# Recognition of dihydrodipicolinate reductase by a nanobody

Target, dihydrodipicolinate reductase from Alphaproteobacteria: MLNRLLSTALISFAAVHGAFAQDGAPMTTEELTSLTANGVTLTLGGAGMGYTGELALAADGTATGGAKMDNGNTLSIAGTWAIRDGQFCRTWADLDGGKEVCETWIKTSDTSVEVYNGDQMLGVNSW

Starting nanobody, numbered sequentially along its chain: EVQLVESGGGVVQPGGSLRLSCVASRIIRNLLVVAWYRQTPGNQRDWLATIIGFGPTAYADSVKGRFTVSRDNAKNTVYLQMNSLRPEDTALYYCRDDRRDYWGQGTLVTVSS

Here is the predicted structure of the unmutated complex.
């Protein structure tokens, strides 16, 4: 005769393991905003890229940093940035005209991207 | 392999301007670090300017303020705009993929009074 307990099914929360980031997936507005909201320092380039550097994105929309080329010459980076419609947009004060350039960041891992403007690869960022 | 072709050289009077072009045989997205050099007879190639794909540029002191390097993604081209040319700017000008050590054939610039 029925004495089956009301089992409250404690659904074990399956740990939601993020799949490995799909290569070729652009970062969304939400992902870019989450990365940058409290500031972040990016590693620029790396082995085999022809340059290495760092770029500090401040939460207030300013940025500073620099790069070293494989030939030993160095560059300074300074300016402003914003997130617009799934793109990282920046204006580097040291460039002629100070034009804003908007970049699509294509994920290559959870902490790295290839950077594009249209179909032109501009570099690699990581954090 | 990438093949680089320079163009735009010629003869110009002092104070004049020229724009050099460097065209890759492949999509320029593989040209992450591009530099311009020049060479006079009997001398080593001198570095002039570099552009990194995400925008930063650097210049040798001898050309800073007179020369500007830029990219045109739609044309797969890197440019060197040369203003206020002087007779000492007479040289063979090369572009180079500094990441992969590929050189163009050079384009001659002559600045003569």
């Amino acid at each position: 005769m029925l004495n089956r307990l009301l089992s409250t099914a404690l659904i074990s929360f399956a740990a939601v393991h993020g799949a490995f980031a799909q290569d070729g997936a652009p970062m969304t507005t939400e992902e870019l905003t989450s990365l940058t909201a409290n500031g972040v320092t990016l590693t620029l380039g790396g082995a085999g890229m022809g340059y290495t550097g760092e770029l500090a994105l401040a939460a207030d929309g300013t940025a500073t940093g620099g790069a070293k080329m494989d030939n030993g010459n160095t560059l300074s980076i300074a300016g402003t940035w914003a997130i617009r419609d799934g793109q990282f947009c920046r204006t580097w004060a040291d460039l002629d005209g100070g034009k804003e350039v908007c970049e699509t960041w294509i994920k290559t891992s959870d902490t790295s991207v290839e950077v594009y403007n249209g179909d032109q690869m501009l570099g690699v960022n990581s954090w | 392999e990438v093949q680089l072709v320079e163009s735009g050289g010629g003869v110009v009077q002092p104070g004049g301007s020229l724009r050099l072009s460097c065209v890759a045989s492949r999509i320029i997205r593989n040209l992450l670090v591009v530099a311009w050099y020049r060479q006079t007879p009997g001398n080593q190639r001198d570095w002039l300017a570099t552009i990194i794909g995400f925008g930063p540029t650097a210049y040798a002191d001898s050309v800073k303020g007179r020369f500007t390097v830029s990219r045109d993604n739609a044309k797969n081209t890197v440019y060197l705009q040369m203003n206020s040319l002087r007779p000492e700017d007479t040289a063979l000008y090369y572009c180079r993929d500094d990441r992969r050590d590929y050189w163009g054939q050079g384009t001659l610039v002559t600045v003569s009074s």

All structures here were computed, and every effect on binding is a prediction drawn from them, not a measurement.

## Round 1: P56→W

P56, in the binder's CDR2, rested against target L75 and I77. Replacing it with tryptophan left predicted affinity essentially unchanged, and the starting design remained the running best. The indole reached target A67 and L75, but binder F54 lost its packing on target L44 and I77, so gains and losses may have cancelled.

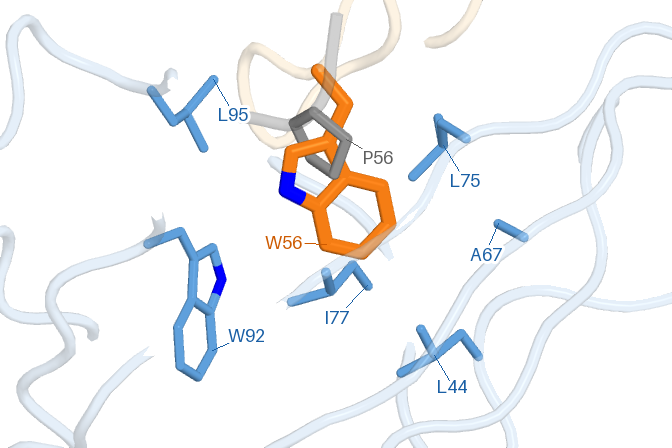
P56→W near target A67, L75 and I77, with the old side chain gray, the new one orange and target residues blue. Only one of the repeated predictions is pictured each time, with dashes for its possible hydrogen bonds; some don't hold up in repeat predictions, and the text doesn't count them.

## Round 2: F54→A

The ring of CDR2 residue F54 lay against target L44, Y51 and I77, while its backbone hydrogen-bonded to R90 and L122. With alanine there, predicted affinity decreased. No reliable pose emerged, but removing the ring probably gave up useful hydrophobic burial.

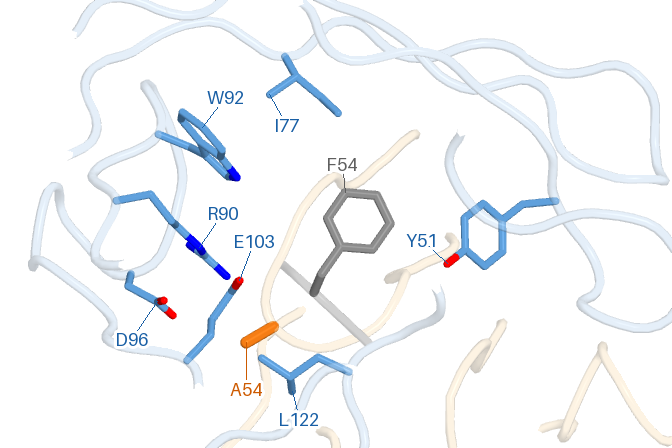
F54→A among target Y51, I77, R90 and L122.

## Round 3: F54→M

Methionine was next to replace the binder's ring beside target L44, Y51 and I77. Predicted affinity decreased, and F54 stayed. The variant could not be placed with confidence. Taken with alanine, it suggested that this site preferred a broad, rigid aromatic face to nonpolar character alone.

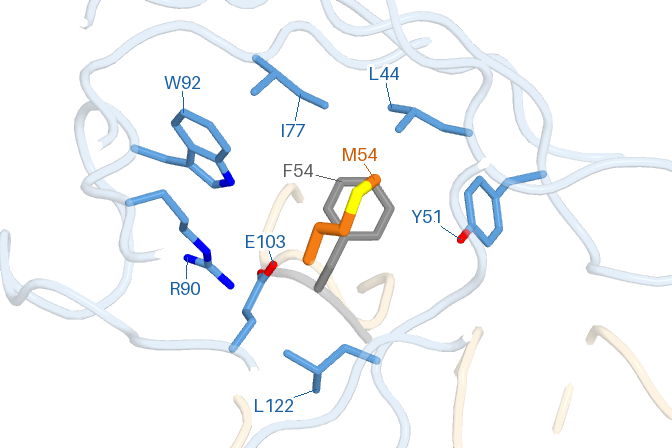
F54→M beside target L44, Y51, I77 and W92.

## Round 4: G53→Q

G53 in CDR2 only grazed target L122. Glutamine decreased predicted affinity and was not kept. The binding geometry was uncertain, though the loop may have needed glycine's backbone freedom or lacked room for a side chain.

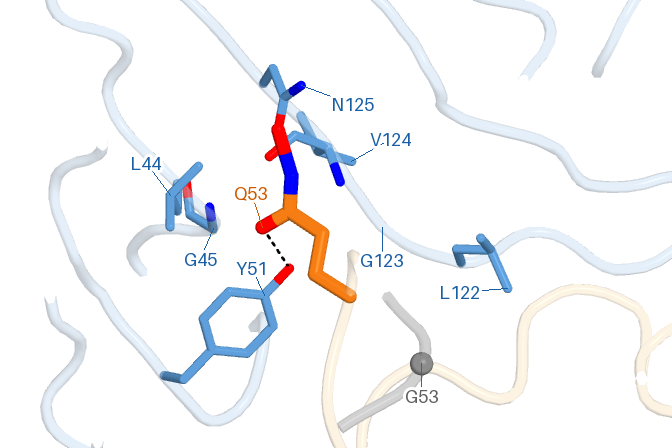
G53→Q near target Y51, L122 and G123.

## Round 5: L32→V

In CDR1, L32 contacted target M121 and L122. Shortening it to valine increased predicted affinity, giving a new running best. V32 held both contacts and added target M49, although binder F54 lost its backbone hydrogen bond to L122. The compact, branched side chain probably fitted better between the two methionines.

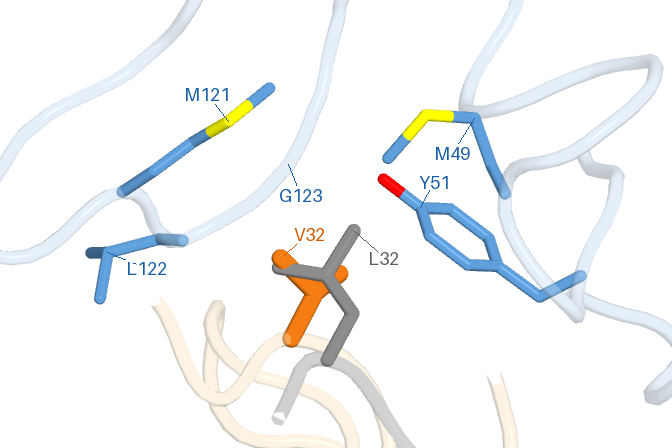
L32→V with target M49, M121 and L122.

## Round 6: I52→L/G55→F

Within CDR2 of the running best, I52 touched target Y51, M69 and L75, while G55 merely brushed R90, W92, L95 and D96. Predicted affinity increased with the double mutation, and both changes were carried forward.

The binder settled into a shifted pose. L52 retained only target Y51, and F55 lay against L44, Y51, A67, L75 and I77. In CDR1, L31 took over from V32 on target M121 and L122. Burial of the new ring may have helped, but its effect could not be separated from that of L52.

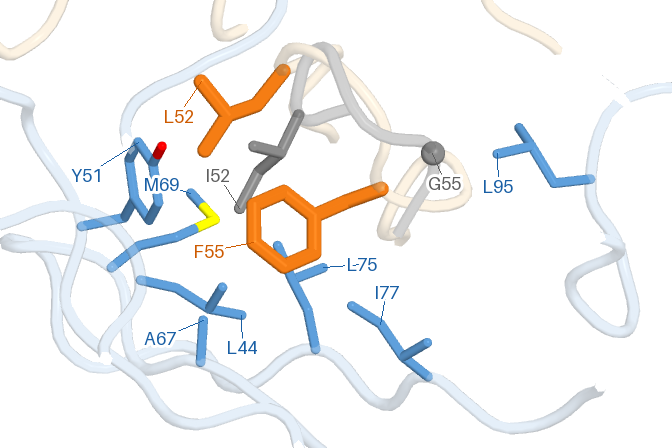
I52→L/G55→F among target L44, Y51, A67, M69, L75 and I77.

## Round 7: L52→V/R99→L

Binder L52 leaned on target Y51, and R99 in CDR3 lay along target M49 and G50. Mutating both caused a large decrease in predicted affinity, and the pair was dropped. There was no dependable pose to inspect. Both replacements were shorter and might have failed to reach their partners, and leucine also lacked arginine's hydrogen-bond donors.

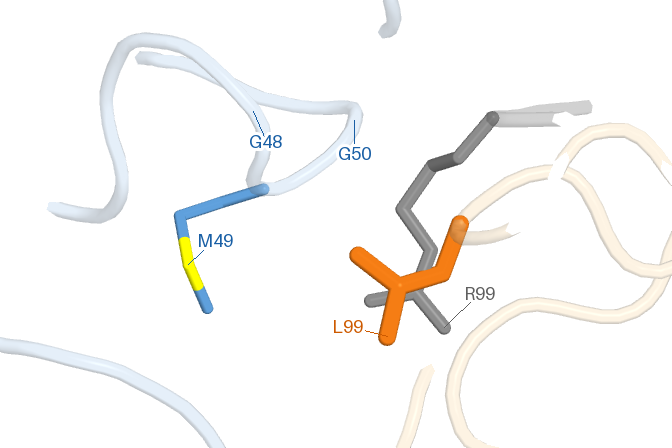
R99→L near target G48, M49 and G50, with the variant overlaid on the earlier design's pose.

## Round 8: N30→D/L31→M/F55→Y

In CDR1, the N30 backbone hydrogen-bonded to target Q120, and L31 covered M121 and L122. Binder F55 occupied the hydrophobic patch around target Y51 and L75. Predicted affinity decreased sharply, leaving the running best unchanged. The new contacts could not be established. An added charge at 30 or a buried hydroxyl at 55 could have been costly, but no mutation was tested separately.

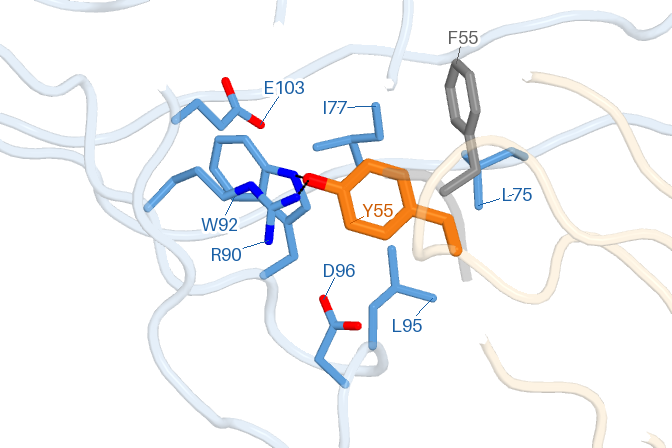
F55→Y near target L75, I77, R90 and W92.

## Round 9: V32→T/G53→L/D98→E

These binder residues made only glancing contacts: V32 with target Q120 and M121, G53 with L122, and CDR3 residue D98 with N71. A large decrease in predicted affinity followed, and none of the mutations was retained. No convincing pose was found. As in round 4, a side chain at 53 may have disturbed CDR2, although the other mutations could also have contributed.

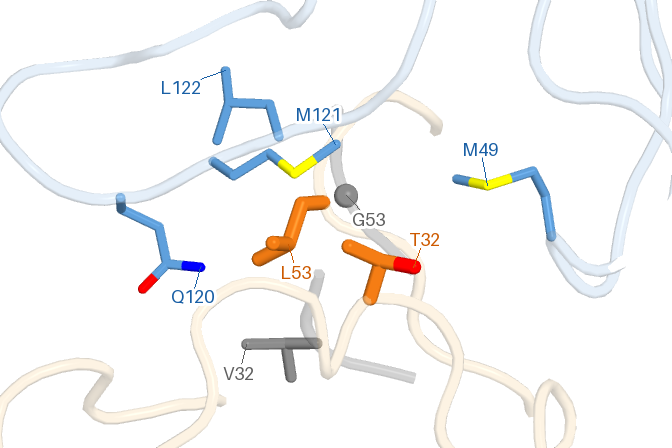
V32→T and G53→L with target M49, Q120, M121 and L122.

## Round 10: L31→I/V33→R/P56→T

Binder L31 sat on target M121 and L122, its CDR1 neighbor V33 skimmed M49, and P56 now met target D94. Together the mutations greatly decreased predicted affinity and were discarded. With the pose unresolved, plausible causes included the bulky charge at 33 and the loss of proline's restraint on CDR2.

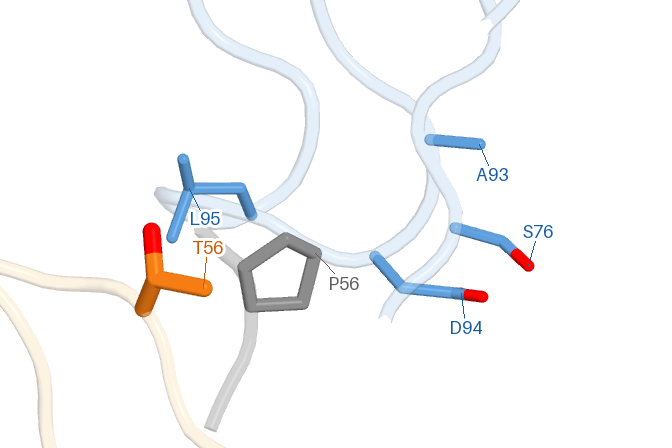
P56→T near target S76, A93, D94 and L95, with the variant overlaid on the earlier design's pose.

## Round 11: L31→N/L52→W/A58→V

Three nonpolar binder contacts were altered: L31 on target M121 and L122, L52 on Y51, and CDR2 residue A58 on L75. Predicted affinity decreased steeply, so the running best stood. The complex was too uncertain to interpret, but enlarging two CDR2 residues may have crowded the interface while asparagine weakened a hydrophobic contact.

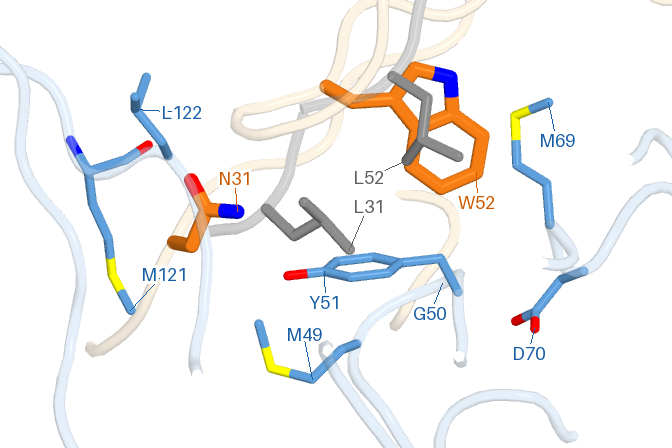
L31→N and L52→W with target Y51, M69, M121 and L122.

## Round 12: L31→N/F55→I

Binder L31, against target M121 and L122, again became asparagine, while isoleucine replaced F55 on the patch around target Y51 and L75. The result was a large decrease in predicted affinity, and neither mutation was kept. No trustworthy pose was obtained. Every variant that changed L31 had fared badly, hinting that leucine mattered in this pose, but each had carried other mutations too.

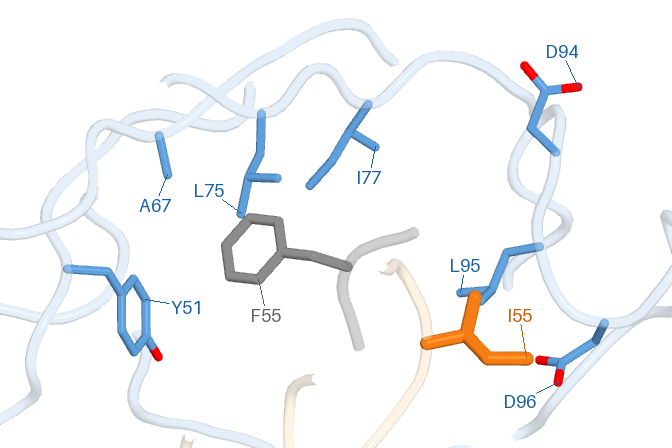
F55→I near target Y51, A67, L75 and I77, with the variant overlaid on the earlier design's pose.

## Round 13: F55→Q

Binder F55, in contact with target L44, Y51, A67, L75 and I77, was now mutated alone. Glutamine greatly increased predicted affinity and entered the running best.

The pose shifted again, and Q55 hydrogen-bonded to target R90. Binder N30 gained packing on target M121, and V32 on M49 and Y51, while L31 left M121 and L122 and P56 left D94. Despite its extensive contacts, the ring may have held the binder in a less favorable orientation, so removing it could have mattered more than the new hydrogen bond.

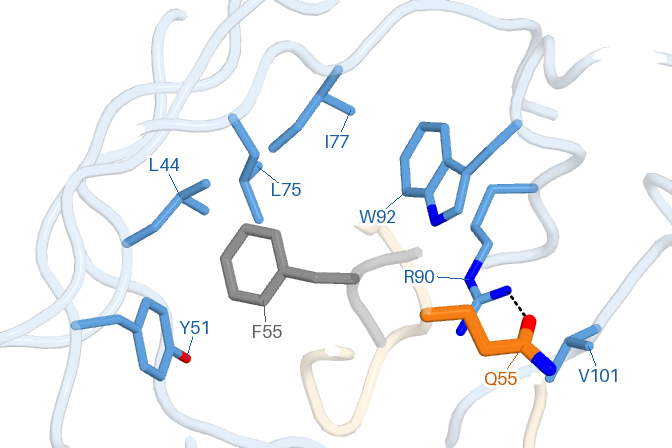
F55→Q among target Y51, L75, I77, R90 and W92.

## Round 14: R99→S

In CDR3, R99 donated a hydrogen bond to the backbone of target G48 and lay against M49. Predicted affinity decreased greatly with serine, so arginine stayed. S99 scarcely reached the target's G48–G50 loop, and binder F54 lost both its contact with L44 and a backbone hydrogen bond to W92. Arginine's long side chain probably anchored this edge and steadied the wider interface.

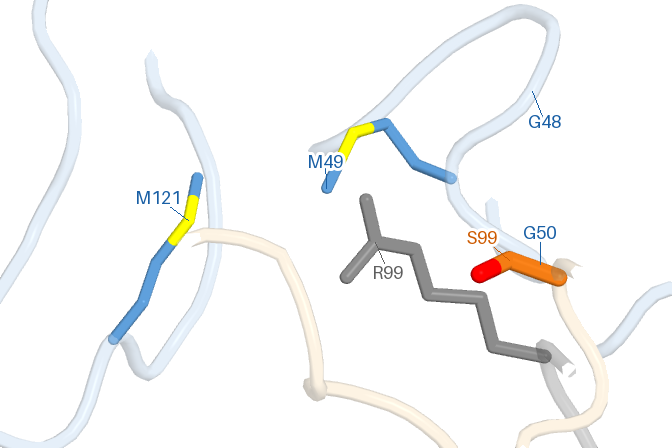
R99→S beside target G48, M49 and G50.

## Round 15: R29→K/Q55→G/T57→S

R29 in CDR1 formed a salt bridge with target D119. In CDR2, Q55 hydrogen-bonded to target R90, and T57 lightly touched L75. Predicted affinity increased, and all three mutations were adopted.

K29 preserved the salt bridge, S57 remained marginal, and G55 gave up the hydrogen bond, which was evidently dispensable in this combination. The contacts did not explain the gain.

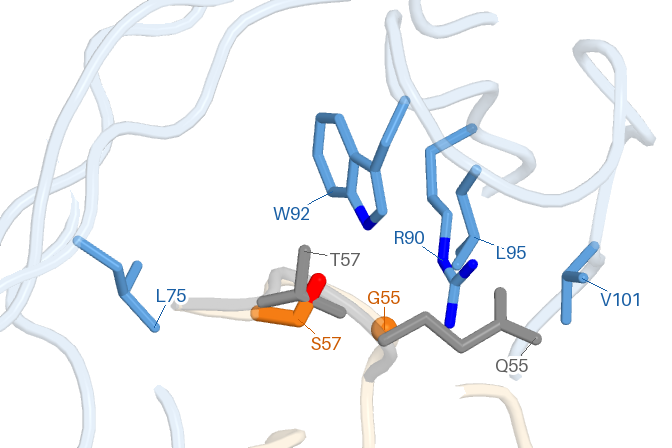
Q55→G and T57→S near target L75, R90, W92 and L95.

## Round 16: L52→F

Binder L52 was nestled against target Y51 and L75. Phenylalanine brought a large decrease in predicted affinity, and leucine was retained. The ring added target M69, but binder N30 lost its backbone hydrogen bond to Q120, and V32 came away from M49 and Y51. Extra bulk in CDR2 seemed to have displaced CDR1.

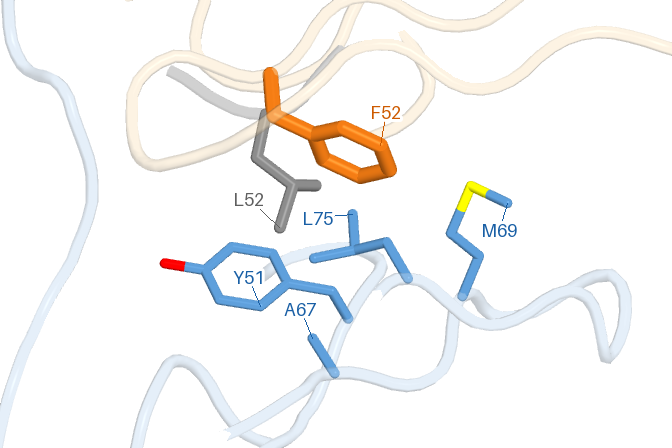
L52→F among target Y51, A67, M69 and L75.

## The final design and the target's preferences

The best design overall came from round 15. It carried R29→K/L32→V/I52→L/T57→S, with position 55 back at glycine. Its predicted affinity was greatly increased over the start, and its interface was modeled with confidence.

Final sequence: EVQLVESGGGVVQPGGSLRLSCVASRIIKNLVVVAWYRQTPGNQRDWLATILGFGPSAYADSVKGRFTVSRDNAKNTVYLQMNSLRPEDTALYYCRDDRRDYWGQGTLVTVSS

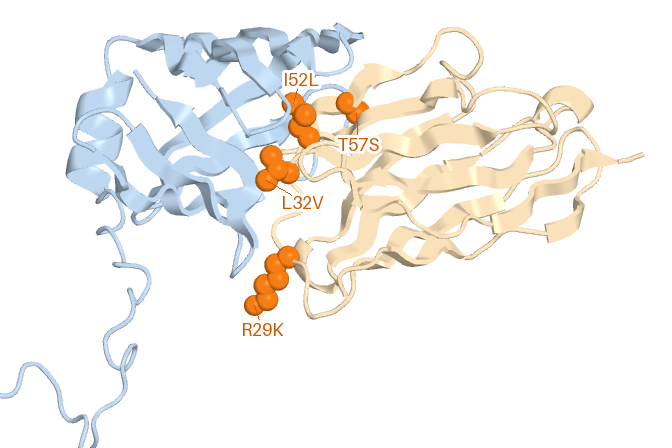
The final complex, with the target pale blue, the binder pale orange and side chains that differ from the start as orange spheres.

The predictions favored a hydrophobic CDR2 fitted to the target's strands. At its center was aromatic F54, against target L44, Y51, I77 and W92, with backbone hydrogen bonds to R90 and W92. A medium-sized aliphatic residue at binder position 52 covered target Y51 and L75, while P56 and A58 extended the packing around L75. Glycine suited binder position 53, and 55 accepted glycine or glutamine, the latter far outperforming phenylalanine.

Around this core, the favored binder had a compact valine at 32 between target M49 and M121, a positive charge at 29 facing D119, and N30 hydrogen-bonded to Q120 and M121. A long arginine at 99 reached the target's G48–M49 loop.

The predictions argued against removing the binder's ring at 54, adding a side chain at 53, placing an aromatic residue at 52 or truncating R99. Larger side chains that gained local contacts often cost others elsewhere, so the fit of the loops together appeared to matter more than added bulk.